The target was a DUF7718 domain-containing protein from Archaea, possibly a single domain of it.

Target sequence: MGMKEIYVKDLDLGHKRRLIKKLYKVKKSKEYPIGLKFCIQYLYQRNDEWLEIVRIDNYLHQNKPGTHIHLFNKEQVKREELTFKEAEIRAEETAEKIIGFLEGEKNGKD

Starting nanobody (VHH), numbered sequentially along the chain: QVQLVESGGGLVQAEGSLRLSCLVSGDTESIGPAGWYRQAPGKQREFVARILESGLTVYADSVRGRFTISKDNSKKTLYLQMGSLQPEDTAVYYCRLIDIDDYWGQGTQVTVSS

Predicted structure:
């Protein structure tokens, strides 16, 4: 409520990668003290299915404000305060490490 | 207001080398995540290489070990060093800067003769 889109982008990076960036201006509050709400999603395609490898957002999740990092196949959420730009960088770097592990483990076992 | 200009393309013999440059101009403080793509005649544009903010690199399988992507933030220039070139590397090569907006260069032709 009171949320204004600054931009939403869904970028095809090629090589089965996709980057979704969402940035909104919201009313400043204790949940959003800087007045920004954002989500970065880095997706990887396997077997015609887009998998969310990394998601970083500052959405109110359960009962805590602040920035949360969600990793593929991990149920625990990591917390680290990041700006929107820092979150983008972290998401891409973390996702490529995870993808490299997934693809390297597959190739290495054969 | 970001502009990308590729240079360094040309005609080269098979097994040869070529270095592409992409000059980034406009309102950016550094080269963010950036990459090279290529389009051969009659084919769809395909990924070649990408370099992340940290310097981590990602390559298509067809070029790994032969091509090297790099950047020089002080010169705002992205590079693609291409070695062991083969005729199937013939294509128009495009640089891409992934920022708030998605920017592409005009392309530079690389032709590898056998």
């Amino acid at each position: 409520m009171g949320m204004k889109e600054i931009y939403v982008k869904d970028l095809d990076l090629g090589h089965k990668r996709r980057l979704i960036k969402k940035l909104y201006k919201v009313k400043k509050s204790k949940e959003y003290p800087i007045g920004l709400k954002f989500c970065i999603q880095y997706l990887y395609q396997r077997n015609d299915e887009w998998l969310e490898i990394v998601r970083i957002d500052n959405y109110l999740h359960q009962n805590k404000p602040g920035t949360h990092i969600h990793l593929f196949n991990k149920e625990q959420v990591k917390r680290e305060e990041l700006t929107f730009k820092e979150a983008e960088i972290r998401a891409e770097e973390t996702a490529e490490k995870i993808i490299g592990f997934l693809e390297g483990e597959k190739n290495g076992k054969d | 207001q970001v502009q990308l200009v590729e240079s360094g393309g040309g005609l080269v013999q098979a097994e040869g080398s070529l270095r592409l440059s992409c000059l980034v101009s406009g309102d950016t403080e550094s080269i963010g995540p950036a990459g090279w793509y290529r389009q051969a005649p009659g084919k769809q544009r395909e990924f070649v290489a990408r370099i992340l903010e940290s310097g981590l690199t990602v390559y298509a399988d067809s070029v790994r070990g032969r091509f090297t992507i790099s950047k020089d933030n002080s010169k705002k220039t992205l590079y693609l060093q291409m070695g062991s070139l083969q005729p199937e590397d013939t294509a128009v090569y495009y640089c891409r800067l992934i920022d708030i907006d998605d920017y592409w260069g005009q392309g530079t032709q690389v032709t590898v003769s056998s």

Nothing was measured in the lab: every structure, and the call on every edit, came from a computed prediction of the interface.

## Mutant 1: positions 33, 96 and 101

Pro33→Asn/Arg96→Lys/Asp101→Gln ranked far lower than the starting design, which remained the running best. In the binder's CDR1, Pro33 had rested against target Glu92. In CDR3, Arg96 had hydrogen-bonded to the backbone of target Asp12, and Asp101 had grazed target Lys9. The mutant could not be placed reliably on the target, so its contacts were unreadable and no single edit could be blamed.

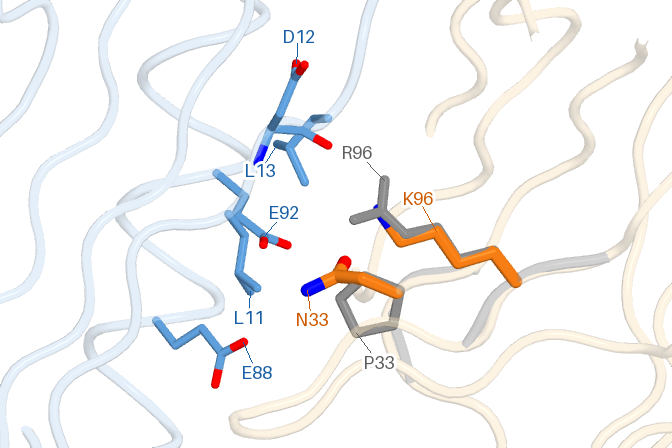
Pro33→Asn and Arg96→Lys laid onto the earlier design's pose near target Asp12 and Glu92, with old side chains gray, new ones orange and target residues blue. The close-ups each come from a single predicted structure, whose polar contacts are dashed; the text counts only contacts that most of the models share.

## Mutant 2: position 50

Arg50→Tyr, in CDR2, was predicted to be very harmful. The arginine had formed a salt bridge with target Glu96 and a hydrogen bond with target Tyr42, despite lying near the like charge of target Arg17. No dependable model of the complex emerged with tyrosine. A neutral ring cannot form the salt bridge, which may have been part of the cost.

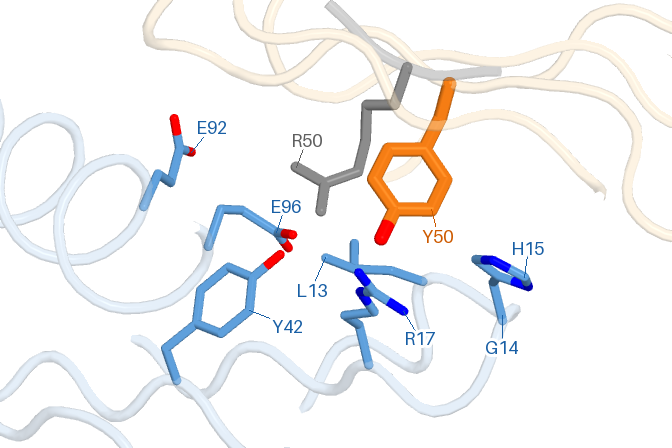
Arg50→Tyr with target Arg17, Tyr42, Glu92 and Glu96.

## Mutant 3: position 96

With Arg96→Leu, the design ranked far below the running best. Leucine has no side-chain donor to replace the hydrogen bond to the backbone of target Asp12, and the binder's placement became uncertain. Changing this position alone was enough to do large damage, suggesting that the arginine anchored CDR3 to the target strand.

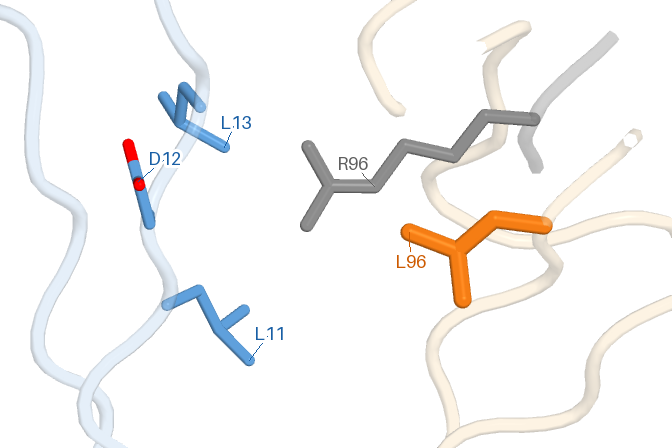
Arg96→Leu beside target Leu11, Asp12 and Leu13.

## Mutant 4: position 50

Arg50→Lys also ranked far lower, and gave no trustworthy binding geometry. Lysine kept the positive charge, so charge alone was evidently insufficient. Arginine's longer reach and flat guanidinium group, with several hydrogen-bond donors, probably let it engage target Tyr42 and Glu96 at once, which neither lysine nor tyrosine could reproduce.

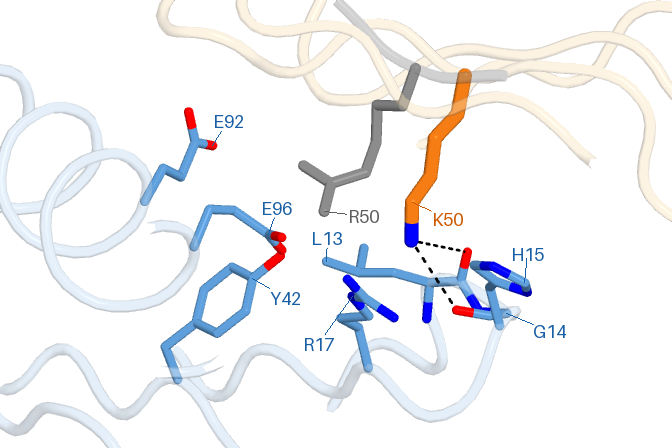
Arg50→Lys with target Arg17, Tyr42, Glu92 and Glu96.

## Mutant 5: position 58

Val58→Ile, in CDR2, was predicted to be helpful and became the running best. Both side chains lay against Glu96 on the target helix. Elsewhere, binder Tyr59 gained a backbone hydrogen bond to target His15, and binder Ile100 gained packing against target Phe84. Isoleucine keeps valine's branched shape and adds one carbon, which may have filled the space better and settled the neighboring backbone against the target loop.

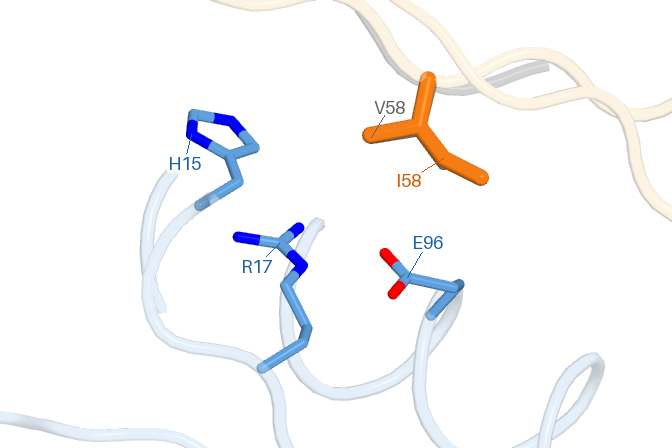
Val58→Ile near target His15, Arg17 and Glu96.

## Mutant 6: positions 53, 100 and 101

Glu53→Tyr/Ile100→Ser/Asp101→Tyr ranked higher, and all three edits were carried forward. In CDR2, Tyr53 lay against target Ile89, as the glutamate had. An aromatic ring is a more natural partner for that hydrophobic side chain, and the swap removed a negative charge facing a glutamate-rich helix.

The CDR3 contacts did not explain the gain. Ile100 had made a backbone hydrogen bond to target Tyr7 and packed against it and Phe84, whereas Ser100 only brushed target Tyr7 and Lys21. Asp101 had lightly touched target Tyr7 and Lys9, and Tyr101 found no consistent partner. Position 53 was thus a plausible source of the improvement, but was not isolated.

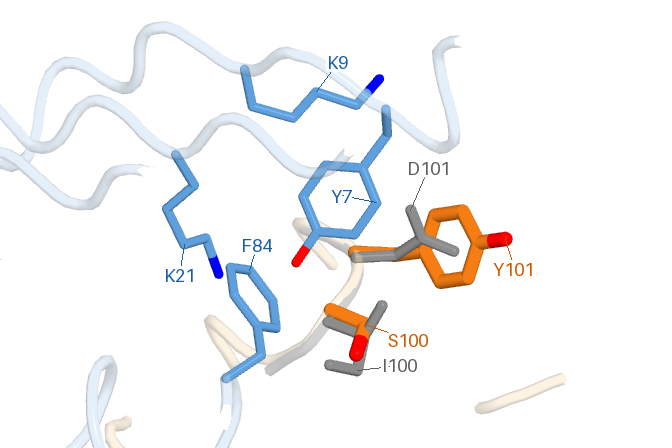
Ile100→Ser and Asp101→Tyr with target Tyr7, Lys9, Lys21 and Phe84.

## Mutant 7: positions 53, 98 and 99

Tyr53→Lys/Ile98→Gln/Asp99→Asn ranked lower than the running best and was dropped. Lys53 still lay against target Ile89, and Gln98, like the isoleucine, made only glancing contact around target Leu11 and Leu13. Asn99 lost the aspartate's backbone hydrogen bond to target Lys21 and its salt bridge with target Lys85. Binder Arg50 also lost its salt bridge with target Glu96 and its closeness to target Arg17. The lost polar contacts could account for the decline, though the edits could not be separated.

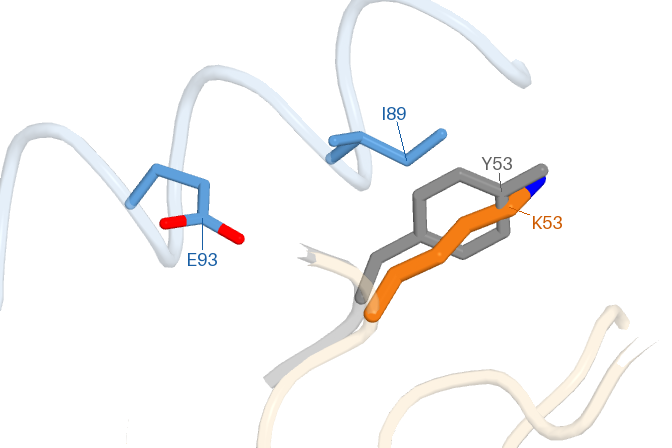
Tyr53→Lys beside target Ile89 and Glu93.

## Mutant 8: position 96

Arg96→Phe was predicted to be very harmful, leaving the binder without a well-defined position on the target. Like leucine, phenylalanine cannot donate a side-chain hydrogen bond to the backbone of target Asp12. Although target Leu11 and Leu13 lay nearby, hydrophobic bulk apparently could not substitute for that bond.

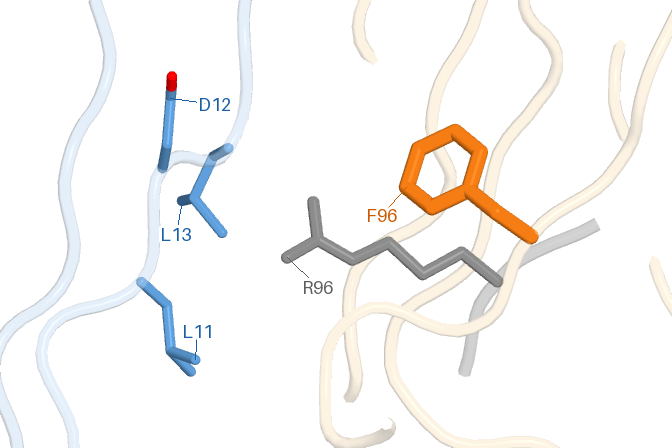
Arg96→Phe beside target Leu11, Asp12 and Leu13.

## Mutant 9: position 56

Leu56→Tyr, in CDR2, was predicted to be harmless, and the running best stayed as it was. Leucine had only skimmed target Glu93 and Glu96, while the larger tyrosine packed against Glu96. The added contact brought no evident benefit, perhaps because this position lay at the rim of the interface.

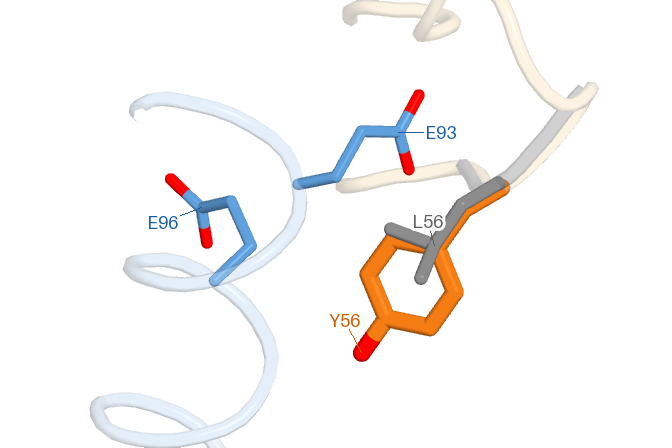
Leu56→Tyr near target Glu93 and Glu96.

## Mutant 10: position 56

Leu56→Phe ranked about level with the running best and was not kept. Its ring leaned on target Glu96 just as tyrosine's had. Neither the extra aromatic surface nor the presence of a hydroxyl seemed to matter here.

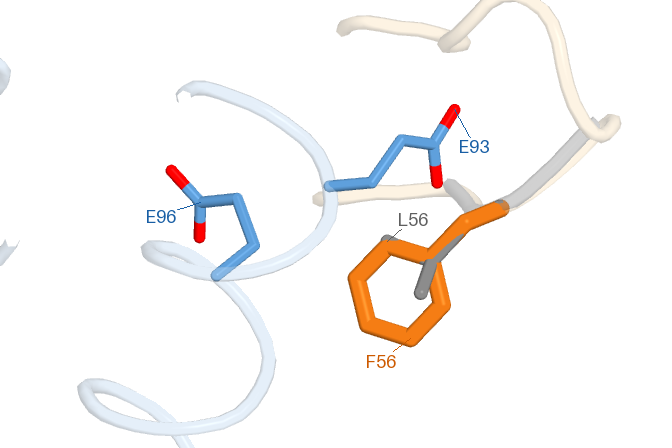
Leu56→Phe near target Glu93 and Glu96.

## Mutant 11: position 32

Gly32→Pro, in CDR1, left the ranking essentially unchanged, so glycine stayed. Neither residue made lasting contact with the target, and the loop appeared to tolerate proline's stiffer backbone. Binder Arg50 was no longer close to target Arg17, but easing that like-charge pairing gave no visible advantage.

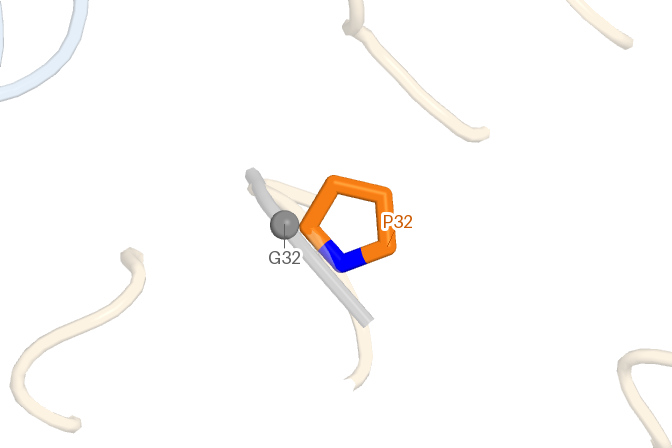
Gly32→Pro, with no target residue near enough to be drawn.

## Mutant 12: positions 52, 53 and 58

Leu52→Met/Tyr53→Phe/Ile58→Val ranked far lower, although each of these CDR2 edits was conservative. Leu52 had lain across target Glu92, Glu93 and Glu96, and methionine kept only Glu92 and Glu96. Phe53 retained the packing on target Ile89 and added Lys85. Val58 still met target Glu96, but binder Tyr59 lost its backbone hydrogen bond to target His15, the bond that had appeared with Ile58. That fitted a role for isoleucine in seating this stretch, without showing which edit caused most of the drop.

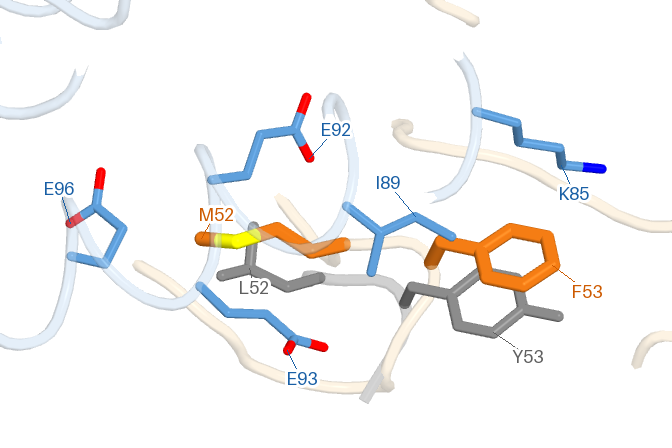
Leu52→Met and Tyr53→Phe along target Lys85, Ile89, Glu92, Glu93 and Glu96.

## Mutant 13: position 33

Pro33→Ser ranked higher and took over as the running best. Proline had merely rested against target Glu92, whereas serine hydrogen-bonded to it. A small hydroxyl donor suits a carboxylate, and this bond was the likeliest reason for the gain. Binder Asp99 lost its salt bridge with target Lys85 at the same time, so that pairing appeared dispensable.

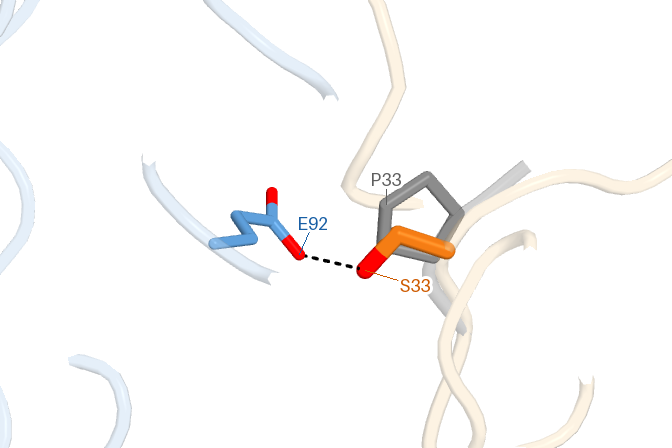
Pro33→Ser beside target Glu92.

## Mutant 14: position 101

Tyr101→Asp, a return to the starting residue, was predicted to be harmless but was not adopted. In the running best, Tyr101 had come to pack against target Tyr7, while aspartate only grazed target Tyr7 and Lys9. Binder Asp99 also lost its backbone hydrogen bond to target Lys21. Neither loss registered, suggesting that Tyr101 had contributed little to the gain in mutant 6.

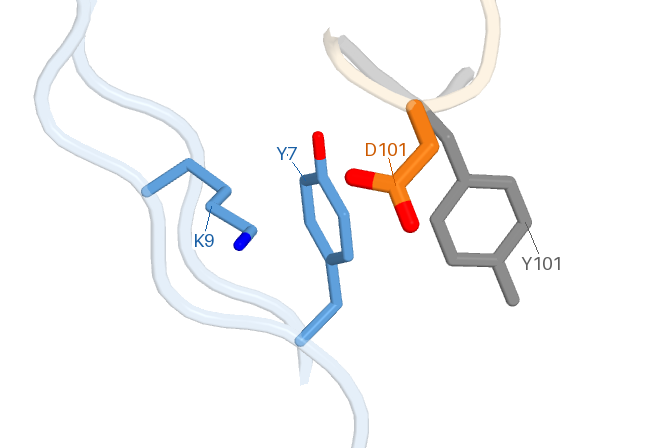
Tyr101→Asp near target Tyr7 and Lys9.

## Mutant 15: position 56

Leu56→Ile ranked neither higher nor lower to any clear degree, and leucine was retained. Leucine had lightly touched target Glu93, Glu96 and Lys97, and isoleucine brushed Glu93 and Lys97. As with the aromatic replacements, the result pointed to a peripheral position with little preference among these side chains.

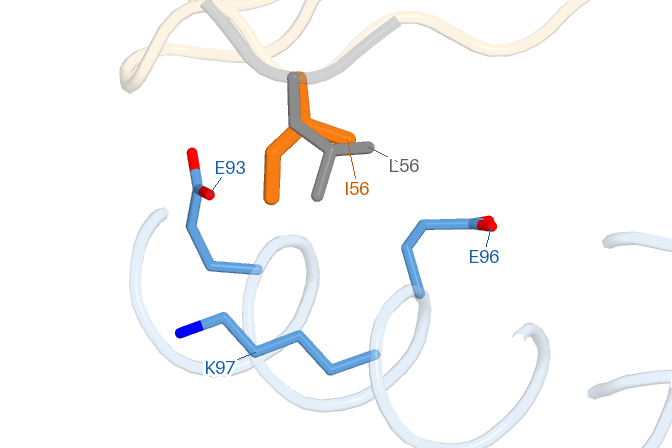
Leu56→Ile near target Glu93, Glu96 and Lys97.

## Mutant 16: positions 58, 59 and 100

The combination Ile58→Thr/Tyr59→Phe/Ser100→Asn was predicted to be very harmful. Each edited position kept its contact: Thr58 lay against target Glu96, while Phe59 and Asn100 made the same backbone hydrogen bonds to target His15 and Tyr7, respectively.

The differences lay elsewhere. Binder Ser33 lost its hydrogen bond to target Glu92, and binder Tyr53 lost its backbone bond to target Glu93. New packing of binder Ser54 on Glu93 and a restored salt bridge from binder Asp99 to target Lys85 did not compensate. The binder may have shifted against the helix, but the contacts did not reveal which edit was responsible.

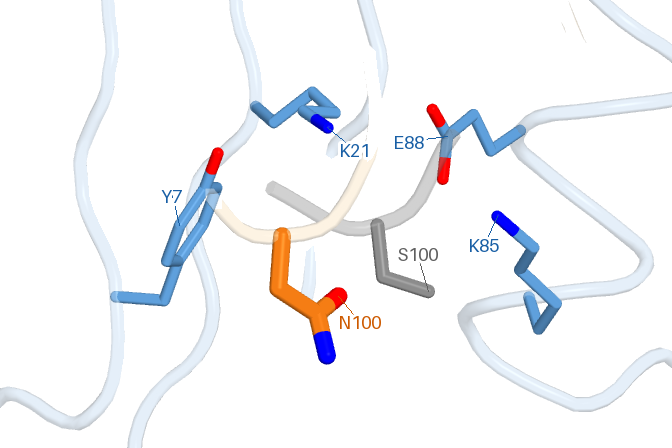
Ser100→Asn with target Tyr7, Lys21, Lys85 and Glu88.

## Mutant 17: position 52

Leu52→Arg ranked far below the running best. Leucine had packed against target Glu93 and Glu96. Arginine lay against Glu92 and Glu96 instead and formed a salt bridge with Glu96, while binder Tyr53 gained hydrogen bonds to target Glu88 and Glu92. However, target Glu93 lost its hydrogen bonds to the backbone of binder Tyr53 and to both the backbone and side chain of binder Ser54.

A complementary charge therefore seemed a poor trade for the hold on Glu93. Methionine at this position had also lost contact with Glu93, consistent with leucine's compact, branched shape keeping CDR2 in register.

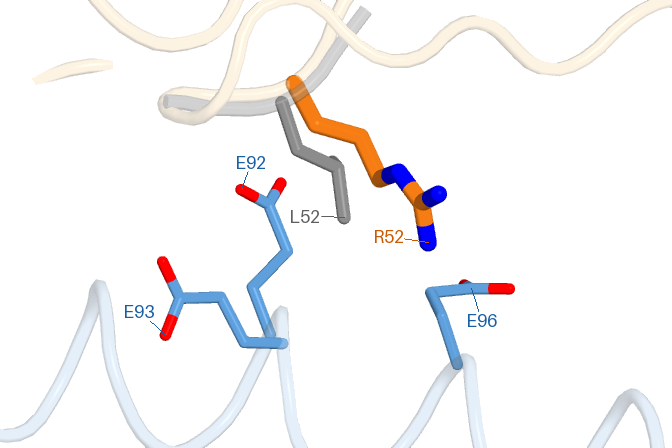
Leu52→Arg against target Glu92, Glu93 and Glu96.

## The final design

The overall best was mutant 13, carrying Pro33→Ser/Glu53→Tyr/Val58→Ile/Ile100→Ser/Asp101→Tyr. It ranked far higher than the starting design, and its interface was predicted with confidence.

Final sequence: QVQLVESGGGLVQAEGSLRLSCLVSGDTESIGSAGWYRQAPGKQREFVARILYSGLTIYADSVRGRFTISKDNSKKTLYLQMGSLQPEDTAVYYCRLIDSYDYWGQGTQVTVSS

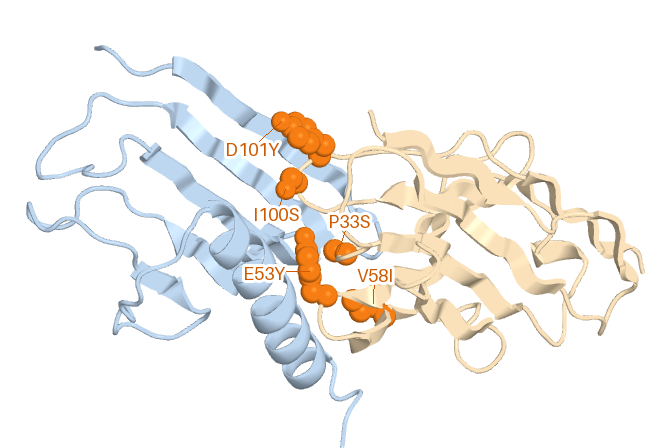
The whole final complex, with the target pale blue, the binder pale orange and side chains that differ from the start as orange spheres.

## What this target wants from a binder

The predictions favored arginine at binder positions 50 and 96. In the final model, Arg50 formed salt bridges with target Glu92 and Glu96 and a hydrogen bond with target Tyr42, while Arg96 bonded to the backbone of target Asp12. Every mutant that replaced either ranked far lower, including those with lysine.

Along the target's acidic helix, the predictions favored a small hydrogen-bond donor, Ser33, facing Glu92, and branched hydrophobic residues, Leu52 and Ile58, lying against Glu93 and Glu96. Binder Tyr53 covered target Ile89 and hydrogen-bonded to Lys85, although its effect was never isolated. Its backbone joined binder Ser54 in holding target Glu93.

On the target's strands and loop, binder Tyr37 and Ile98 packed against Leu13, Phe47 against Gly14 and His15, and Asp102 against Leu11. Backbone hydrogen bonds linked binder Tyr59 to target His15, Ile98 and Asp99 to target Lys21, and Ser100 to target Tyr7. None of these binder residues was edited alone, so their side-chain preferences remained open. Binder positions 32, 56 and 101 tolerated the single edits tried.

The predictions argued against replacing either arginine, putting a long charged side chain at position 52, or gaining a salt bridge at the expense of the hydrogen bonds to target Glu93.